# Editing a nanobody against a copper amine oxidase-like N-terminal domain

The target was a copper amine oxidase-like N-terminal domain-containing protein from Caldisericota, and the sequence shown may be one domain of it.

Target: MLVNDKFIDTDAAPVIINSRTLVPIRFISEALGANVQWFDKDKKVLIRLKNTEVSLFIENPKAYVDGKEVTIDPQNSKVVPIIIGGRTFVPIRFISEAFGANVQWDPFLRQVTITLEG

Starting nanobody (VHH): QVQLVESGGGLVQAGGSLRLSCAASGRSISTYNMAWFRQAPGKEREFVAAVLNSGIIRYADSVKGRFTISRDNAKNTVFLQMNSLKPEDTAVYYCAAITPGRNYRRAEYYDYWGQGTQVTVSS

This is the structural model for those sequences.
């Protein structure tokens, strides 16, 4: 995975599920410099970067951005955060839009590139 | 094809308010991320605000706390409430539509644009 033209080696590859790319939450913390917290009782992922806070819930198509409920993918309610092999995966397009990052998927290289644009 | 028509611009004194409307036709805006941009004479178009189809709302730093973007998908309309207007807000304001997944802060990625509505803020 590439961030600002640098390759990020993660402990799990991106996955494509329901025609959307999901990435491990570790990628989010390392690539964006975001603080990522897991809450096991709520099955919740909390992501903070600068003045933006995002809450996601496993297998839930709804999320919260700065305390306001939003829909992760209004055109596909099957796009949700998931756990695969003990690792938590989140929809990268939703995360990038919430934090103002640009995300590109290369289907030939099977590679996610994320760029913080200002 | 989506056609966008802005209205509600005009002349207002500093500290005043205006409400811009963007009427869309051709297709529903429900699948688009919608934004307002503005362009002052001699400058490039700059991002003002976006309301994404997910419900996410984002503002340029220069307008936070003063401007409110909203959308009504049933009426196929986007709004920009502009309060506490300043002379530096003087510009042509454009409504624009982009498919989700692309950088919504960059004007060059937008597929559809309105013709613009002039906002002039006098001191």
């Amino acid at each position: 995975m590439l961030v600002n033209d640098k390759f990020i080696d993660t402990d799990a590859a991106p996955v494509i599920i329901n025609s959307r790319t999901l990435v491990p939450i570790r990628f989010i913390s390392e690539a964006l410099g975001a603080n990522v917290q897991w809450f096991d009782k709520d099955k919740k992922v909390l992501i903070r970067l600068k003045n933006t806070e995002v809450s996601l819930f496993i297998e839930n198509p709804k999320a919260y951005v700065d305390g306001k409920e939003v829909t992760i993918d209004p055109q596909n309610s099957k796009v949700v955060p998931i756990i695969i092999g003990g690792r938590t995966f989140v929809p990268i397009r939703f995360i990038s839009e919430a934090f103002g990052a640009n995300v590109q998927w290369d289907p030939f290289l099977r590679q996610v590139t994320i760029t913080l644009e200002g | 094809q989506v056609q966008l028509v802005e209205s509600g611009g005009g002349l207002v004194q500093a500290g005043g308010s205006l409400r811009l409307s963007c009427a869309a036709s051709g297709r529903s805006i429900s699948t688009y991320n919608m934004a307002w941009f503005r362009q002052a004479p001699g400058k490039e178009r700059e991002f003002v605000a976006a309301v994404l189809n997910s419900g996410i709302i984002r503002y340029a730093d220069s307008v936070k706390g003063r401007f409110t973007i909203s959308r009504d998908n049933a009426k196929n309309t986007v709004f920009l409430q502009m309060n506490s207007l300043k002379p530096e807000d003087t510009a042509v304001y454009y409504c624009a539509a982009i498919t989700p997944g692309r950088n919504y802060r960059r004007a060059e990625y937008y597929d559809y644009w309105g013709q613009g509505t002039q906002v002039t803020v006098s001191s």

Numbering is sequential along each chain, not by an antibody scheme. Target residues are labelled as such; all others are the binder's.

The site centered on a target helix bearing R93, F94, E97 and A98. All three binding loops (CDRs) met target E97. CDR2 also covered a hydrophobic patch beside it, CDR1 reached target Q75, and CDR3 extended to target E117.

These binders were never made or assayed; their structures and binding effects are all computed. Each step edited the best design so far, called the parent.

## 1. T31G/N53D/I57L/P100L

T31 in CDR1 rested against target Q75, and N53 in CDR2 against target P74. I57 had no stable partner, and P100 in CDR3 only grazed target R93 and E97.

Computed binding went up, and this design became the parent. D53 kept target P74 and added a hydrogen bond to target Q75, as did S30, while L100 lay against target R93. S54 reached target F94, and G101 paired its backbone with that of target V103. Removing the rigid proline may have allowed that pairing, but no single edit can take the credit.

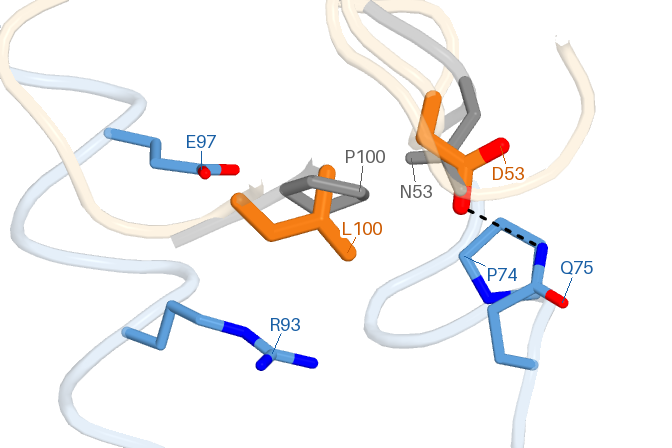
N53D and P100L near target P74, Q75, R93 and E97, with old side chains gray, new ones orange and target residues blue. Only one of the repeated predictions is pictured each time, with dashes for its possible hydrogen bonds; the description keeps to bonds found in a majority of the models.

## 2. I56K/R58M/G101V/R106N

I56 sat among target V65, V70, F94 and A98. R58 and R106 formed salt bridges with target D66 and E117, respectively, and the G101 backbone bonded to target E97 and V103.

The variant was predicted to bind far worse and could not be placed reliably. Putting a charged lysine in a hydrophobic patch was one plausible cause, and removing both salt bridges another.

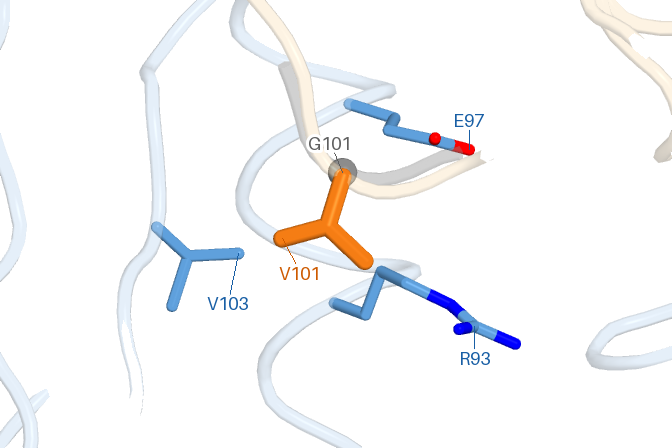
G101V overlaid on the parent's pose, with target R93, E97 and V103.

## 3. D53R/S54T/L100P/R106K

D53 touched target P74 and Q75, while S54 bonded to the backbone of target T71. L100 leaned on target R93, and R106 paired with target E117.

These edits were expected to reduce affinity. R53 found a salt bridge with target D73 but gave up the bond to target Q75, and K106 hardly reached target E117. T54 and P100 kept the old partners. The losses may have outweighed the new salt bridge.

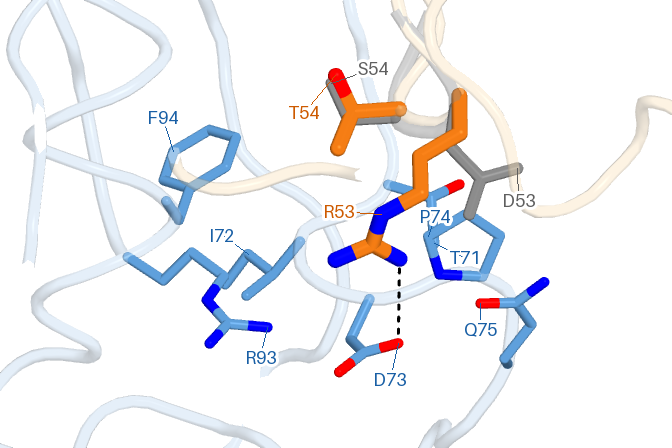
S54T and D53R with target T71, D73, P74, Q75 and F94.

## 4. S30D/S54G/G101E/Y104K

S30 hydrogen-bonded to target Q75, and S54 to target T71. G101 and Y104 both bonded to target E97, with the tyrosine also covering target G100.

Computed binding fell steeply, leaving no trustworthy model of the complex. A glutamate at 101 may have repelled target E97, and lysine was probably a poor substitute for the flat ring at 104.

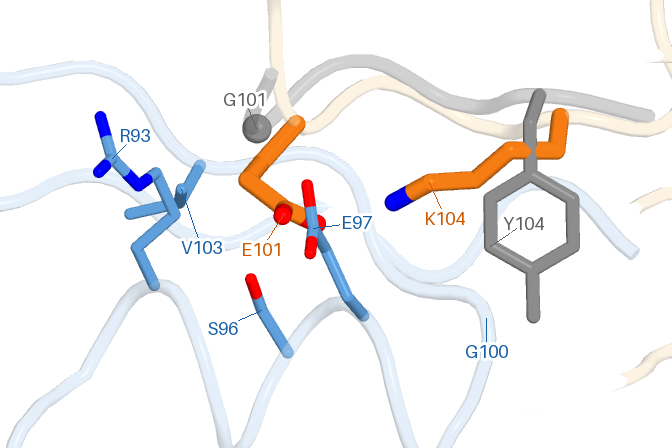
G101E and Y104K overlaid on the parent's pose, near target E97, G100 and V103.

## 5. L52M/G101Y

L52 in CDR2 lay against target E97, the glutamate also held by the G101 backbone.

The pair was predicted to be strongly deleterious. M52 kept its contact, and Y101 spread over target I92, R93 and V103. Although CDR2 gained contacts, N33 and Y104 lost their bonds to target E97, and S30 its bond to target Q75. Making room for the ring probably shifted the binder, so the added contacts came at the cost of existing ones.

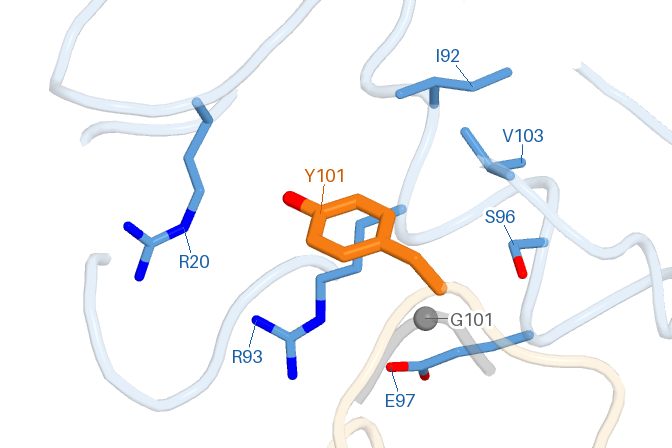
G101Y among target I92, R93, E97 and V103.

## 6. R106K

R106 in CDR3 made a salt bridge with target E117.

This edit was predicted to be about neutral, and the parent was retained. K106 still touched target E117 without the bridge, and N103 lost its hydrogen bond to that glutamate. Those polar links apparently added little, so R106K alone was unlikely to explain step 3.

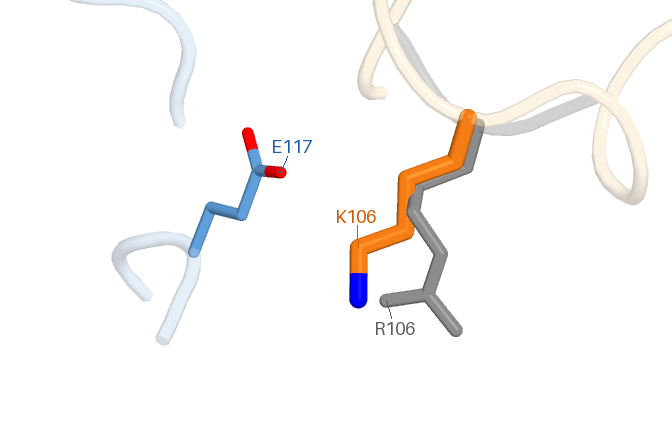
R106K beside target E117.

## 7. D53N/G55R/I56L/L100S

D53 contacted target P74 and Q75, G55 brushed target V70, I56 filled the hydrophobic patch, and L100 covered target R93.

A large drop in computed binding followed. N53 moved to target D73 and R93, R55 met target P74, and L56 left target F94. S100 scarcely reached target R93. S54 lost its backbone bond to target T71, and N33 switched from target E97 to R93. The binder seemed to have slid out of register.

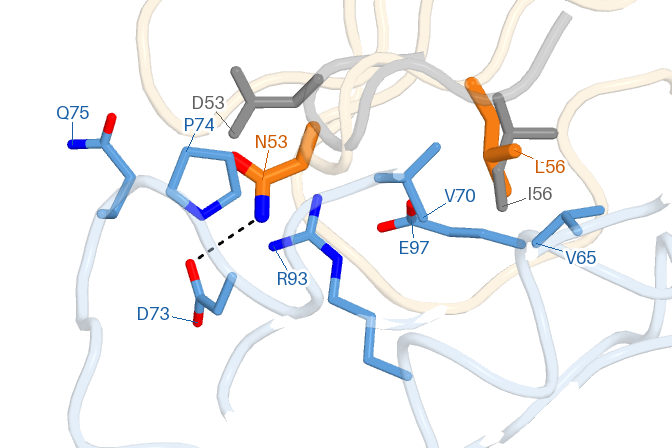
I56L and D53N with target V65, V70, D73, R93 and E97.

## 8. N33L

N33 in CDR1 hydrogen-bonded to target E97.

With this edit alone, the nanobody was predicted to bind far worse, and its position became uncertain. Leucine is close to asparagine in size, but its side chain cannot donate a hydrogen bond. The enclosed carboxylate likely needed that polar partner.

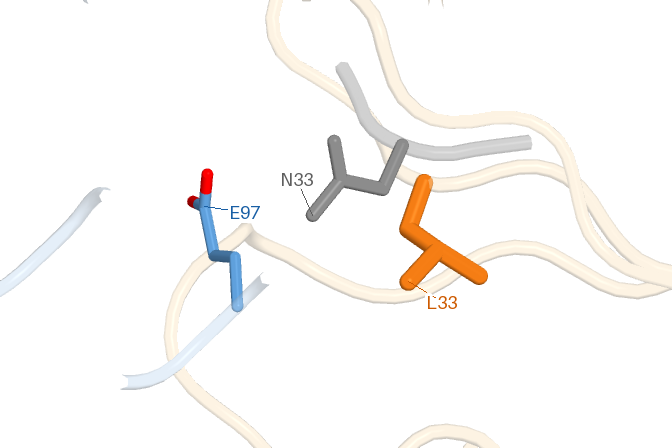
N33L next to target E97.

## 9. I56D/G101R

I56 nestled against target V65, V70, F94 and A98, while G101 ran alongside target E97 and V103.

The edits were expected to reduce affinity greatly, and no dependable binding mode emerged. Burying aspartate among nonpolar groups was probably costly. Arginine, despite a charge opposite to target E97, may have been too large for the glycine's place.

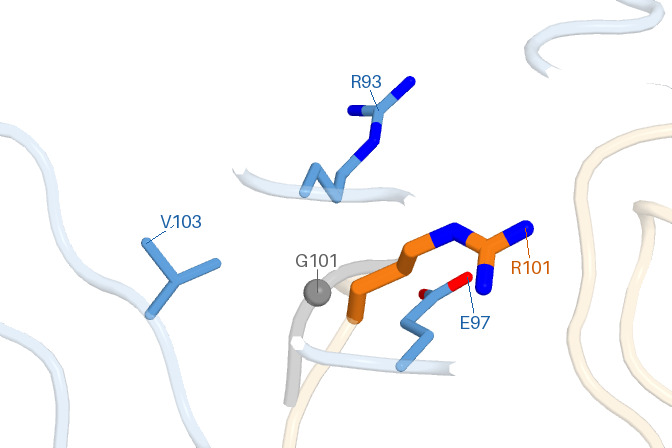
G101R overlaid on the parent's pose, with target R93, E97 and V103.

## 10. D53L

D53 rested on target P74 and hydrogen-bonded to target Q75.

Computed binding went down sharply, and the complex could not be modelled with confidence. Leucine could in principle pack against proline, so the result suggested that this position needed the polarity or charge of aspartate as well.

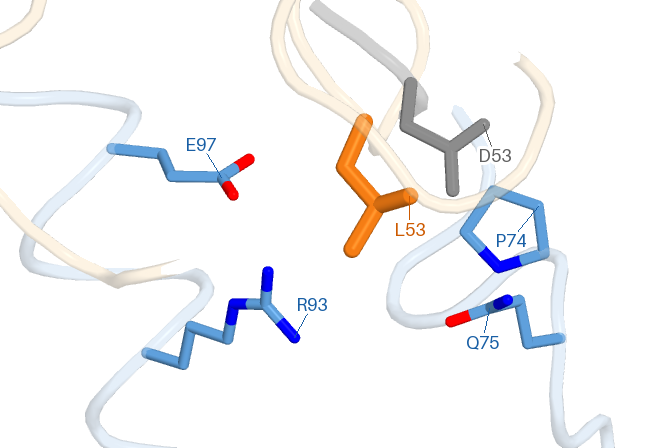
D53L with target P74, Q75, R93 and E97.

## 11. L100E/G101F/R102N/Y109K

Within CDR3, L100 touched target R93, G101 bonded to target E97 and V103, R102 skimmed target N102, and Y109 hydrogen-bonded to target E117.

This combination was predicted to be highly deleterious. The binder's new N102 bonded to target N102 and V103, but E100 and K109 had no lasting partners, and F101 only grazed target E97. N33 also lost its bond to that glutamate. The bulky phenylalanine may have displaced the loop.

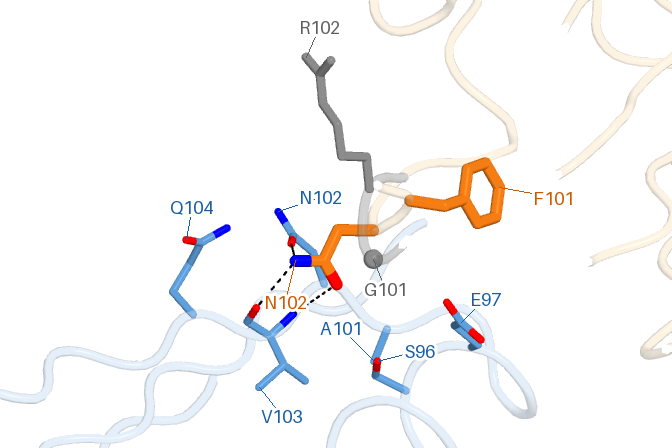
G101F and R102N near target E97, N102 and V103, with the parent overlaid on the new pose.

## 12. G31T/D53N/N103G/Y109F

G31 lightly touched target Q75, to which D53 bonded. N103 engaged target N102 and E117, and Y109 also bonded to target E117.

The variant was predicted to bind worse. T31 and N53 both contacted target Q75, and G103 kept a backbone bond to target N102. F109 lay against target N102 and E117. Y104, however, lost its bond to the backbone of target E97, perhaps because glycine loosened CDR3.

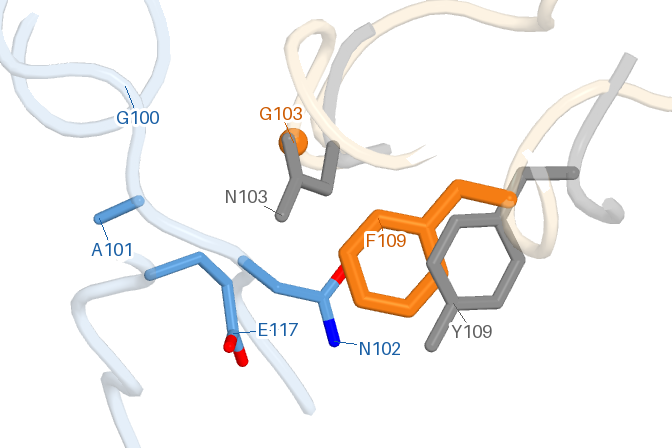
N103G and Y109F with target G100, A101, N102 and E117.

## 13. S30Y/S54V/G55L/N103Y

S30 bonded to target Q75, S54 to target T71, and N103 to target N102 and E117. G55 sat just within reach of target V70.

Predicted affinity fell a long way, with no reliable placement of the binder. Every edit added bulk, so crowding was a reasonable guess, particularly where CDR2 approached the target strand.

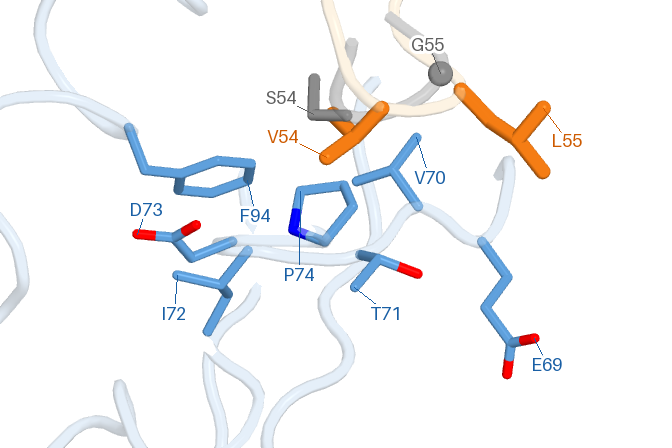
S54V and G55L overlaid on the parent's pose, near target V70, T71 and F94.

## 14. Y109M

Y109, late in CDR3, hydrogen-bonded to target E117.

The edit was predicted to be beneficial and was carried into the new parent. M109 made no persistent contact with the target, so the contacts did not explain the gain. As in step 6, a bond to target E117 appeared dispensable.

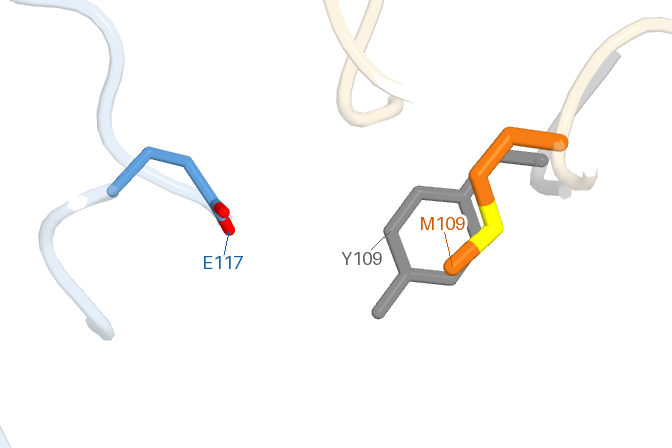
Y109M with target E117.

## 15. D53R/L100P

D53 engaged target P74 and Q75, and L100 lay along target R93.

Together, the edits were expected to reduce affinity severely. R53 kept both partners and bridged to target D73, but came close to the positive target R20 and R93. P100 no longer covered target R93, and S30 lost its bond to target Q75. Charge repulsion and lost packing probably both contributed.

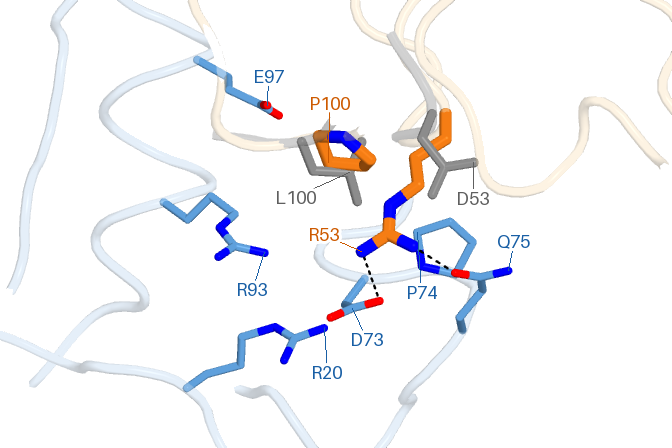
D53R and L100P with target R20, D73, P74, Q75 and R93.

## 16. G55L

In this parent, the backbone of G55 hydrogen-bonded to target K68.

Computed binding dropped heavily, and no convincing pose remained. Glycine can adopt backbone angles that other residues resist, so leucine may have strained or crowded the CDR2 turn. This edit could also have been enough to explain step 13.

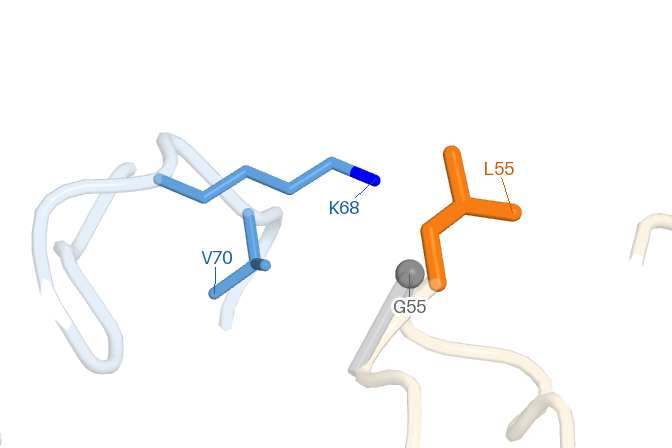
G55L near target K68 and V70.

## 17. R58K/R105Y

R58 in CDR2 formed a salt bridge with target D66 and bonded to the backbone of target A98. R105 in CDR3 had no regular partner.

These edits were expected to enhance affinity, and both joined the parent. K58 kept the bond to target A98 without the salt bridge, while Y105 settled onto target G100. Glycine leaves its backbone open to a flat ring, which may explain the gain, although neither edit was tried alone.

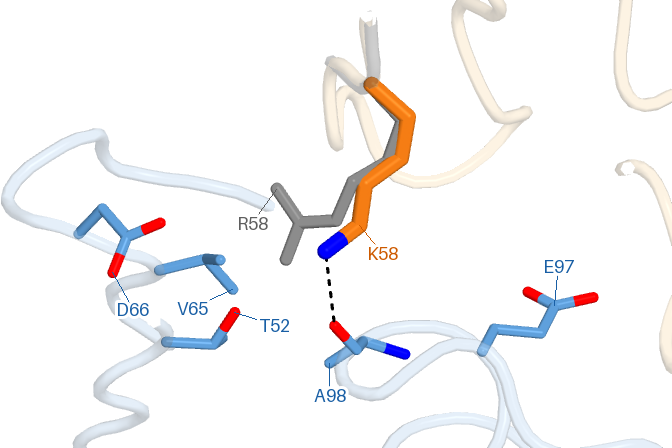
R58K with target V65, D66, E97 and A98.

## 18. R102F

R102 made only glancing contact with target E97 and N102.

The variant was predicted to bind far worse. F102 found no stable partner, and neighboring G101 lost its backbone pairing with target V103. Despite touching so little, arginine may have supported the shape of the loop.

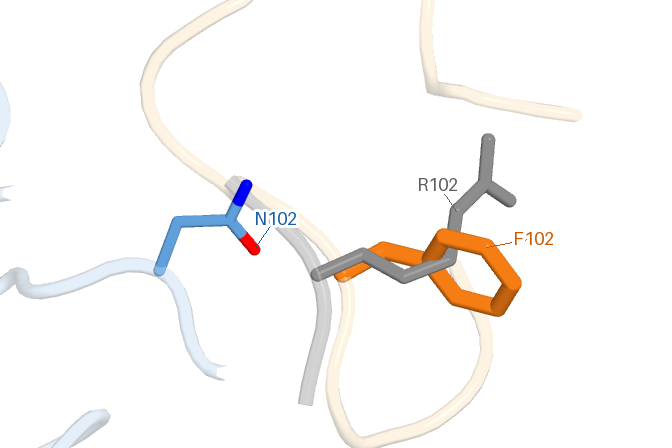
R102F beside target N102.

## The final design

The best design came from step 17 and carried T31G/N53D/I57L/R58K/P100L/R105Y/Y109M. It was predicted to bind far better than the start, with a confidently modelled interface.

Final nanobody: QVQLVESGGGLVQAGGSLRLSCAASGRSISGYNMAWFRQAPGKEREFVAAVLDSGILKYADSVKGRFTISRDNAKNTVFLQMNSLKPEDTAVYYCAAITLGRNYYRAEMYDYWGQGTQVTVSS

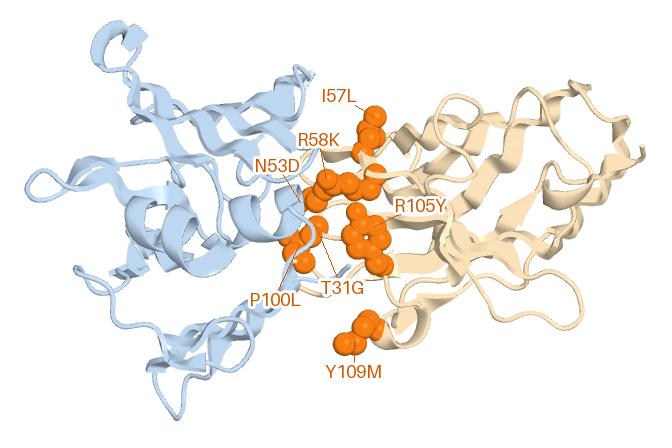
The final complex, with the target pale blue, the binder pale orange and side chains that differ from the start as orange spheres.

## What this target wants from a binder

The predictions favored enclosing target E97 with a hydrogen-bond donor at N33, nonpolar packing from L52, the backbone of G101 and the ring of Y104. Every variant with a side chain at 101 had far lower computed binding, though each carried other edits too.

In CDR2, the favored arrangement had a small acidic D53 by target P74 and Q75, S54 paired with the backbone of target T71, glycine at 55, and hydrophobic I56 against target V65, V70, F94 and A98. In CDR3, it kept R102, while L100 on target R93 and aromatic Y105 on target G100 each arrived within a beneficial group of edits. Polar links to target D66 and E117 appeared more negotiable.

The predictions argued against leucine at 33, 53 or 55 and phenylalanine at 102. From combined edits, they also discouraged arginine at 53, charge at 56, and bulk that bought new contacts by disturbing the bonds around target E97.